# Tuning a minibinder against a phage tail protein

The starting design is a 73-residue minibinder aimed at a phage tail protein.

Target sequence: MSYGLQVVNDSGAISLDSEYARLCVFHKGTYNSGASVVFQNVVDTQEPPLVFIRPPNNGSLIQLGVLLEGSAGAWTGATVTSGQVHSGNIFVAAFSSKPLSTYGLRMWGADGKQIFDSAVQAAVFTRVAQNWTFTHAEQSGQGLITNWYSVPLNYALGDYLMINNARMPMMAGNNESRGTGLRYDFPAGLIRFSVTTVTNPTYFSLSAVFGKLAV

Starting binder: SREGIKYLRELRKELLSNDELTVEEILDHIQEAVNYLQKYKERRLFEILADISREVFYKKFGTPVRVEVFKNN

In silico complex, binder last:
């Protein structure tokens, strides 16, 4: 028996080893797109917390985004944004050792191994998808070109998708900002990623990152 | 509080009477209890929960467990 952050290796995945600090869960619940989720515990990290979602597979294409509320040192909530109204499950985590409760229990078995610690609400990264398959390009007004890429969704695995990077600008060699979009494509069983810019991108290394709540 | 004590008595009864609970399910129930009892902020309630935990593991699995109550500062 174990607790805390676990790194899961599988075929085609990237391992996060022990020097990657433990993820602590600050919020768990549901969300409605467009509505603010108020965190159960304020996140006091300087960097924004990681937002993981799992919408139900309803046969829709769901454009993804997140707006974090609060500021460095006091992150208070998040709004999952989308081109389509939807809902789902959410958890919010950050690398922290700060206690989240007043009292708790720890338990050890007869062999002296710790079998339970009520203060450890942790998440683990389950997989990272980096081997994007280019599918097509399309013209997007004003001289912009949108390139589309995909990776398998593997929804039956039950893990959550991190969405912080759904709207991240990408840096080019000439410091050019690029529009990005991350999407669930439930009918196709894919996570899709788009890059929209004036010039064709020469390289990008964005990852689709998945996680789950540790037991 | 009386509500906390009542909750703990009912939990103890459920954990001891249900022969189909796995270790993981018992630990899930203990976690739920810790979360519920936070609102009372009484160390005594957590000490009672610790006693219940020791009893349940001993009676169901024959294995003593060491249990500590802690307070985060």
């Amino acid at each position: 028996m174990s607790y805390g952050l676990q790194v899961v290796n599988d075929s085609g995945a990237i391992s996060l080893d022990s020097e990657y600090a433990r993820l602590c869960v600050f919020h768990k619940g549901t969300y409605n797109s467009g509505a603010s989720v108020v965190f159960q515990n304020v996140v006091d990290t300087q960097e924004p917390p990681l937002v993981f979602i799992r919408p139900p597979n309803n046969g829709s294409l769901i454009q993804l985004g997140v707006l974090l509320e609060g500021s460095a040192g006091a992150w208070t909530g998040a709004t999952v944004t989308s081109g389509q109204v939807h809902s789902g499950n959410i958890f919010v985590a950050a690398f922290s050792s700060k206690p989240l409760s007043t009292y708790g229990l720890r338990m050890w078995g007869a062999d002296g191994k710790q079998i339970f610690d009520s203060a450890v609400q942790a998440a683990v990264f389950t997989r990272v998808a980096q081997n994007w398959t280019f599918t097509h390009a399309e013209q997007s007004g004003q001289g912009l070109i949108t390139n589309w890429y995909s990776v398998p969704l593997n929804y039956a695995l039950g893990d959550y998708l991190m969405i912080n990077n759904a709207r991240m600008p990408m840096m080019a060699g000439n410091n050019e900002s690029r529009g990005t979009g991350l999407r669930y494509d439930f009918p196709a069983g894919l996570i899709r990623f788009s890059v929209t810019t004036v010039t064709n991108p020469t390289y990008f290394s964005l990852s689709a990152v998945f996680g789950k709540l540790a037991v | 509080s009386r509500e906390g004590i009542k909750y703990l008595r009912e939990l103890r009864k459920e954990l001891l009477s249900n022969d189909e609970l796995t270790v993981e399910e018992i630990l899930d129930h203990i976690q739920e209890a810790v979360n519920y009892l936070q609102k009372y902020k009484e160390r005594r309630l957590f000490e009672i929960l610790a006693d219940i935990s020791r009893e349940v593991f001993y009676k169901k699995f024959g294995t003593p467990v060491r249990v500590e109550v802690f307070k985060n500062n």

The binder's closing strand pairs with the target strand running from G104 to W108. Its third helix rests on target Y103, L105 and M107, while its second helix reaches target F116 and S118. Every structure and effect described here is a computer prediction, untested in the lab.

## What do Q31T and P64G do?

The pair is predicted to be harmful, and the variant has no reliable docked position. Binder Q31 normally lies against target F116 and S118, while P64 grazes target G109 and A110. Threonine's shorter reach or glycine's flexibility could be responsible.

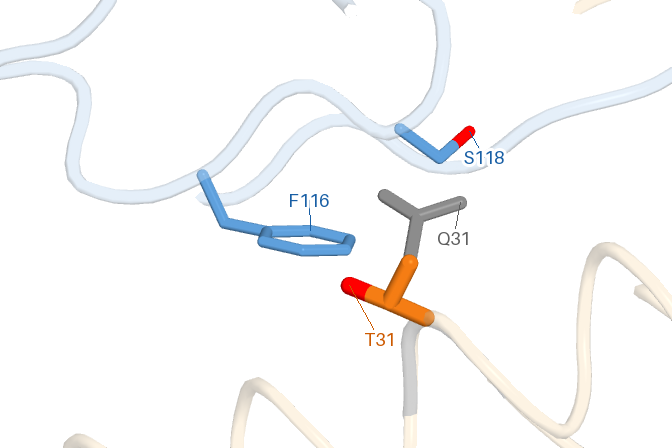
Q31T overlaid on the earlier pose near target F116 and S118, with the old side chain gray, the new one orange and target residues blue. Each close-up shows one of several predicted models, with close polar atoms joined by dashes; the text follows the consensus of the predictions, so the two can differ.

## How do F57R and V67S fare?

These substitutions are predicted to be harmless, though they gain nothing. Binder F57 covers target M107, and V67 covers L105 and M107. Their polar replacements only brush this patch, so its burial seems to have some slack.

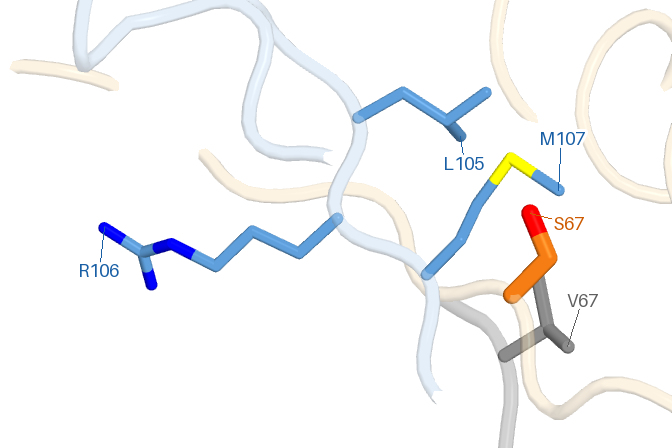
V67S beside target L105, R106 and M107.

## What happens with L27F and Q31P?

This step is predicted to be harmful. Binder L27 and Q31 share target F116, with L27 also touching M107, and the variant finds no convincing pose. Proline may disrupt the second helix, or phenylalanine may fit poorly.

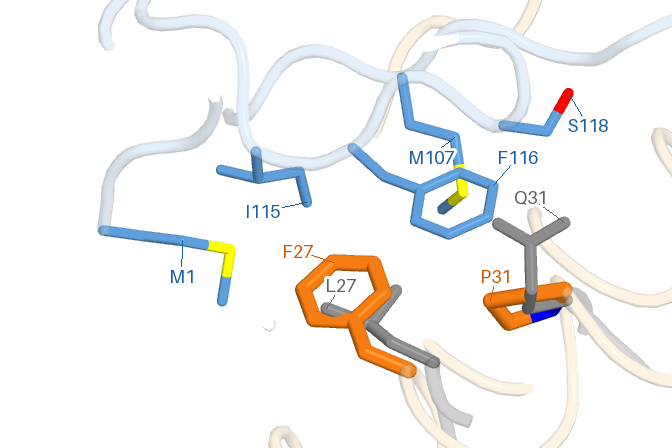
L27F and Q31P overlaid on the earlier pose, with target M107, F116 and S118.

## What does V34S change?

The predicted effect is harmless. Binder V34 leans on target S118, and serine hydrogen-bonds to it instead, apparently an even trade.

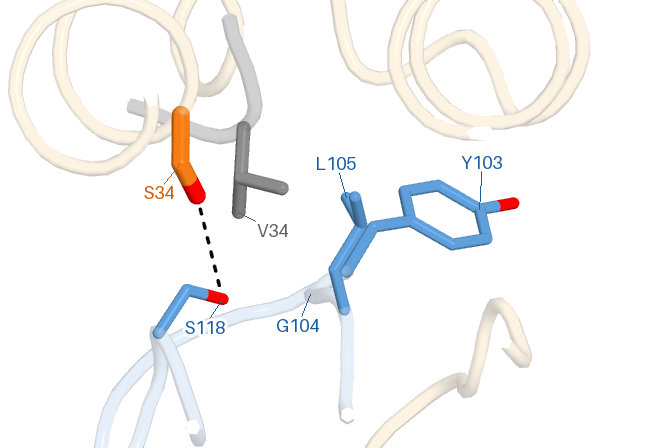
V34S near target S118 and L105.

## What comes of T63F and F70E?

Together they are predicted to be harmless. Binder position 63 stays clear of the target. E70 gives up phenylalanine's packing on target G104, L105 and A119 but keeps the strand pairing and forms a salt bridge with R106, which may compensate.

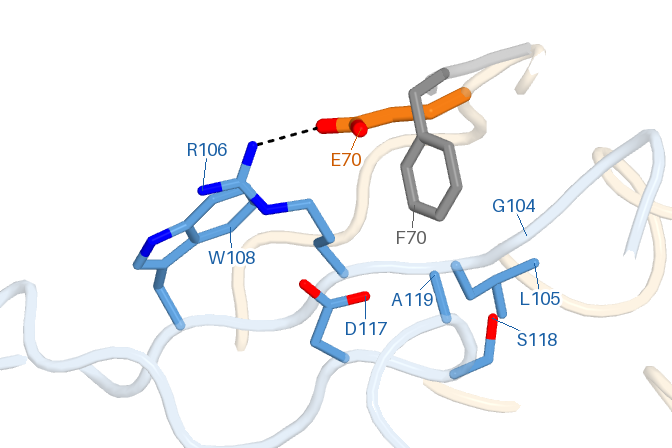
F70E among target G104, L105, R106 and A119.

## How about R66A and N72A?

Trimming both is predicted to be harmless. The binder keeps its backbone hydrogen bonds to target W108 and T102, despite losing N72's contacts with P99 and S101. The main chain probably does much of the work here.

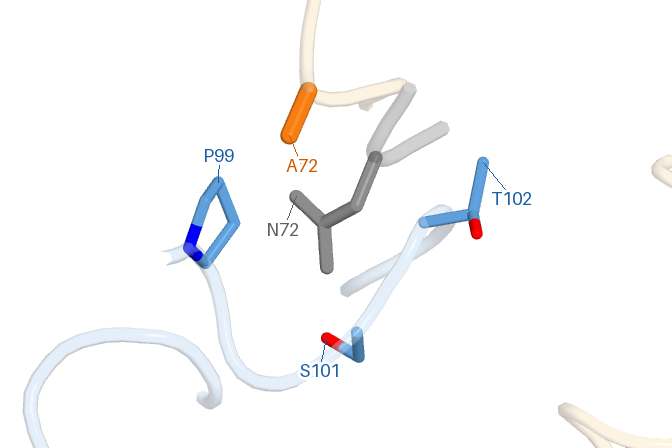
N72A beside target P99, S101 and T102.

## What follows from D28I and Q38G?

The combination is predicted to be helpful and becomes the best design so far. Binder D28 has no stable partner, whereas isoleucine meets target L213. Binder L27 also reaches target V215, and binder E32 forms a salt bridge with target K28. These gains may outweigh Q38's lost hydrogen bonds to the target backbone at T102 and Y103, though neither substitution is tried alone.

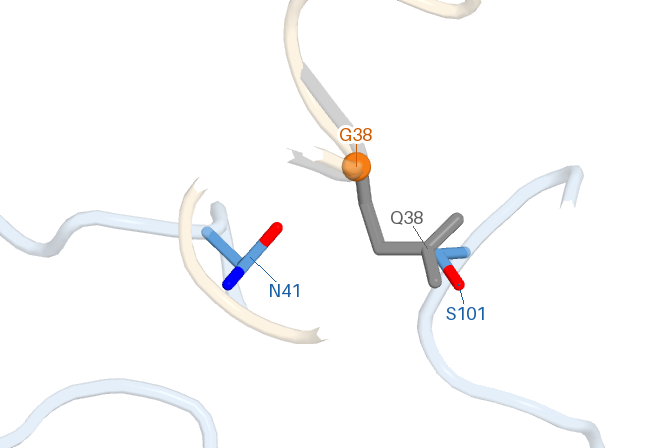
Q38G near target N41 and S101, with the old binder overlaid on the new pose.

## Does V65I matter?

It is predicted to be harmless, and the best design so far stands. Binder V65 sits on target M107, while isoleucine only skims it and its neighbors. Binder I30 takes up contact with M107 as F57 loses it, suggesting a simple reshuffle.

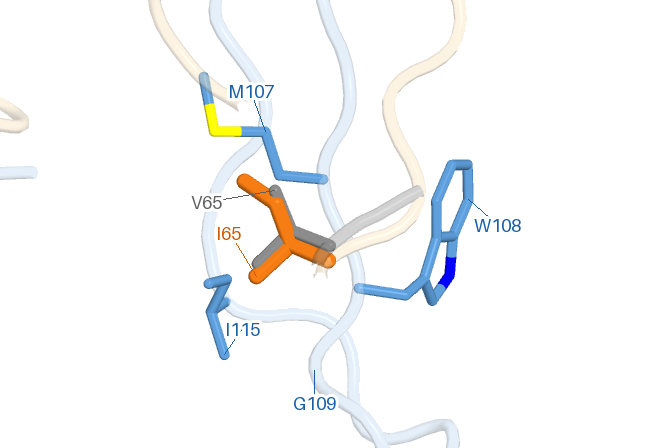
V65I near target M107, W108, G109 and I115.

## What does N72K do?

This substitution is predicted to be very harmful. Binder N72 touches target P99 and hydrogen-bonds to the backbone of S101 and T102; with lysine, no dependable pose emerges. Since alanine is tolerated in an earlier design, lysine's length or charge is a likelier problem than the loss of asparagine.

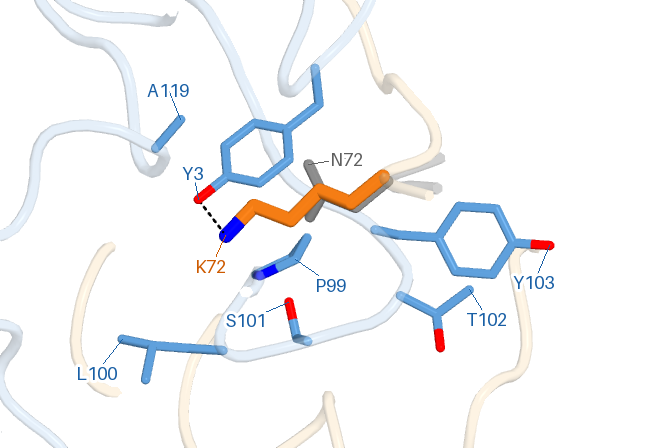
N72K beside target P99, S101 and T102.

## And L27F together with N72K?

The pair is predicted to be harmful. The binder again lacks a trustworthy pose, leaving in doubt L27's contacts with target M107, F116 and V215. Lysine alone could account for that, and the contacts do not explain why the setback is milder this time.

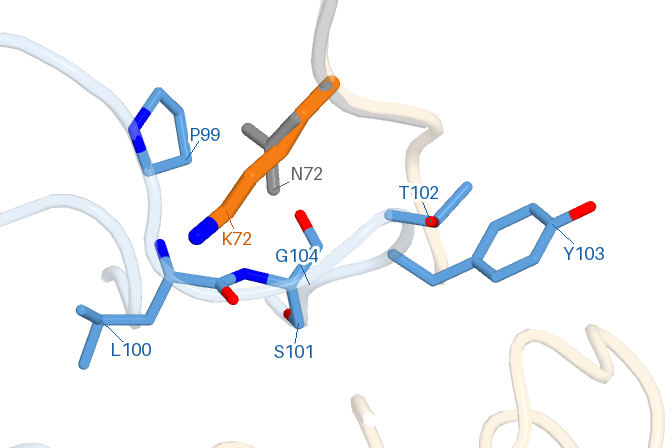
N72K overlaid on the earlier pose, near target P99, S101 and T102.

## Where do E32I and F70Y lead?

This step is predicted to be helpful, and both substitutions carry forward. Binder position 32 trades its salt bridge with target K28 for packing on target V25, F26, H27 and Q40, plus a backbone hydrogen bond to N41. Binder E25 takes over the salt bridge, and binder Y7 also bonds to target N41.

On the binder's strand, Y70 keeps most of phenylalanine's packing and adds a hydrogen bond to target D117. Either site could supply the gain.

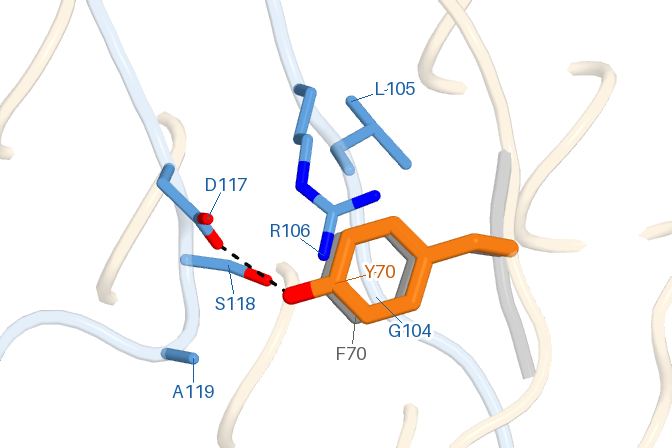
F70Y near target R106 and D117, with the old binder overlaid on the new pose.

## What difference does E25D make?

The swap is predicted to be helpful, giving a new best design so far. Binder D25 preserves the salt bridge with target K28 and now packs against that lysine too. The shorter acid probably holds the charge pair more snugly.

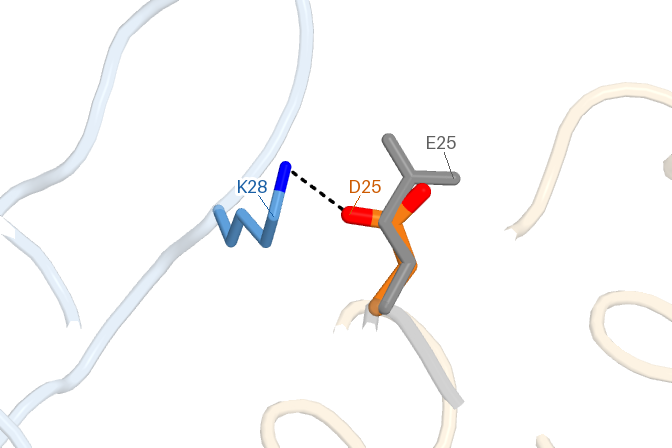
E25D beside target K28.

## How do L27F and T63E turn out?

They are predicted to be harmful. Binder F27 keeps target F116 and V215 but exchanges M107 for I115, while position 63 still makes no lasting contact. All three variants carrying L27F fare worse, which suggests leucine fits better, although the substitution never appears alone.

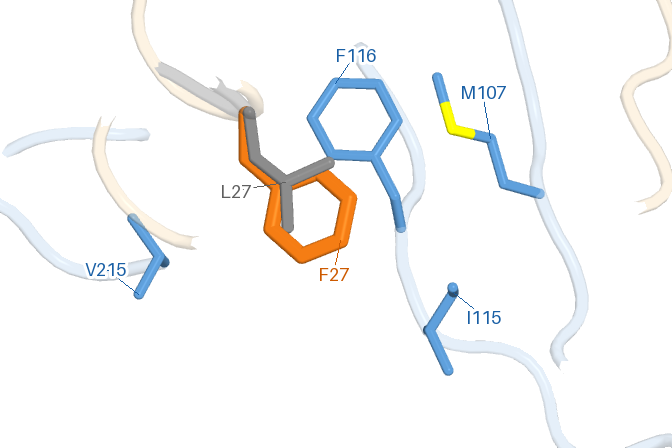
L27F among target M107, I115, F116 and V215.

## What about Y7E and V69L?

The prediction for this pair is harmful. Binder position 7 loses its hydrogen bond to target N41, and position 69 shifts from target Y103 to L105. Valine also generally suits strands better than leucine, so either change might be costly.

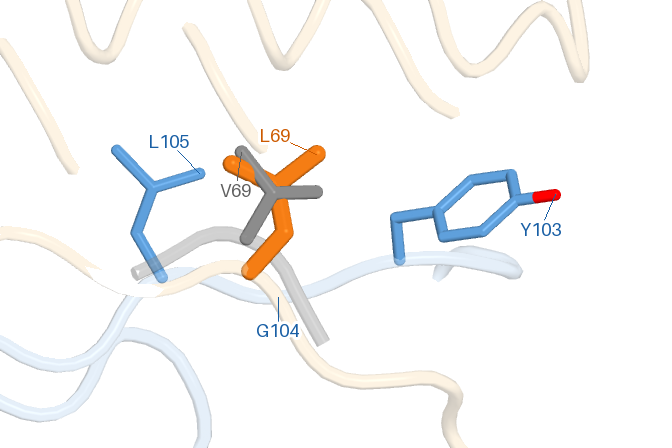
V69L near target Y103, G104 and L105.

## What is the effect of D25A?

It is predicted to be strongly harmful. Alanine cannot form the salt bridge and hardly reaches target K28. Binder H29 also loses that lysine, and binder Q31 loses a hydrogen bond to the backbone of target V120. The acid seems to anchor this stretch of helix.

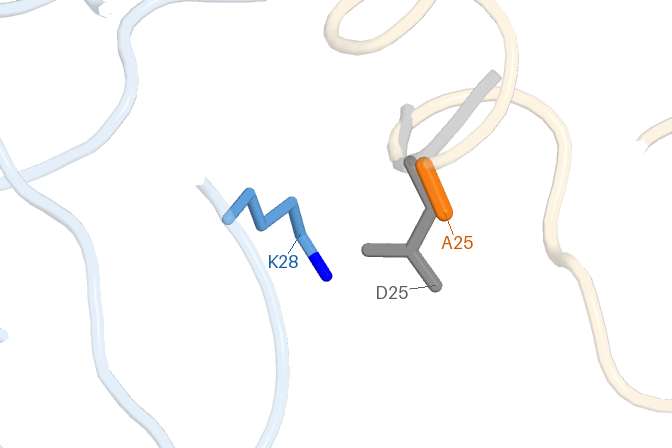
D25A beside target K28.

## What do I28D and H29Y bring?

This combination is predicted to be very harmful. Binder D28 gains a salt bridge with target K28 but drops isoleucine's contact with V215. Binder Y29 hydrogen-bonds to the backbone of target K28 in place of histidine's bond to Q40. The new polar contacts apparently cannot replace the old fit.

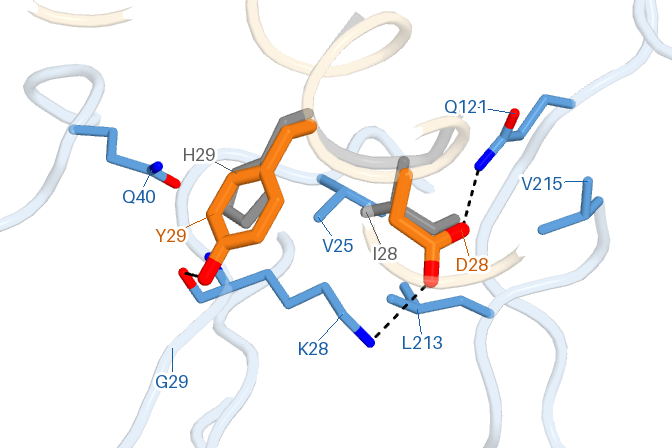
I28D and H29Y near target K28, Q40, L213 and V215.

## And I28D with Y70F?

The predicted outcome is highly harmful. Binder D28 again trades target V215 for a salt bridge, while F70 lacks the hydroxyl that bonds to target D117. Both variants with I28D fall sharply, suggesting that a charge is ill suited beside target L213 and V215, though the accompanying substitutions may contribute.

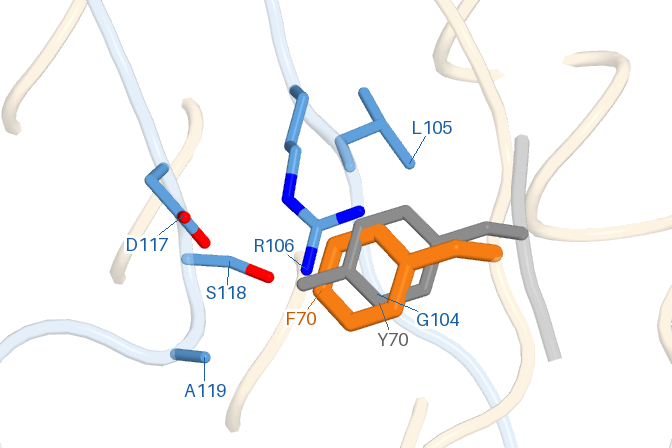
Y70F near target R106, D117 and A119.

## The final design

The best design overall comes from the E25D step and also carries D28I, E32I, Q38G and F70Y. It is predicted to be far better than the start, with a confidently modelled interface.

Final binder: SREGIKYLRELRKELLSNDELTVEDILIHIQIAVNYLGKYKERRLFEILADISREVFYKKFGTPVRVEVYKNN

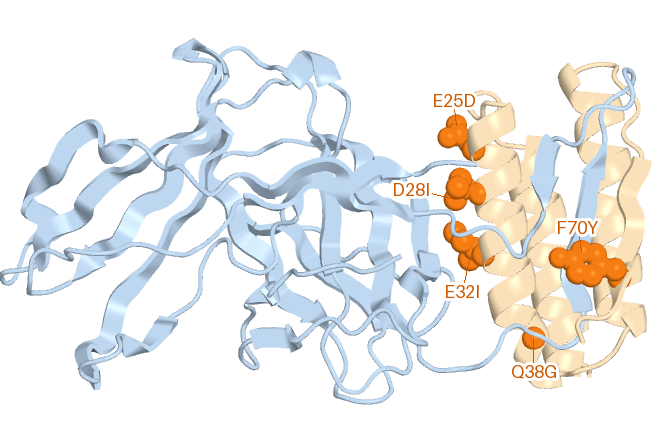
The final complex, with the target pale blue, the binder pale orange and side chains that differ from the start as orange spheres.

## What this target wants

The predictions favor a binder that pairs its strand with target G104 to W108 and covers the hydrophobic patch of L105, M107 and F116, with leucine at binder position 27. Along the second helix, they favor a short acid at 25 for target K28, isoleucine at 28 for target L213 and V215, and isoleucine at 32 for target V25 to H27. Tyrosine at binder position 70 offers both packing and a hydrogen bond to target D117. The two isoleucines and this tyrosine all arrive in paired substitutions, so their individual worth is less certain.

Binder positions 34, 57, 65, 66 and 67 tolerate the replacements tried. The clearest things to avoid are removing the acid at 25 and placing lysine at 72. Paired changes also argue against aspartate at 28, phenylalanine at 27 and giving up Q31, Y7 or V69 in the binder.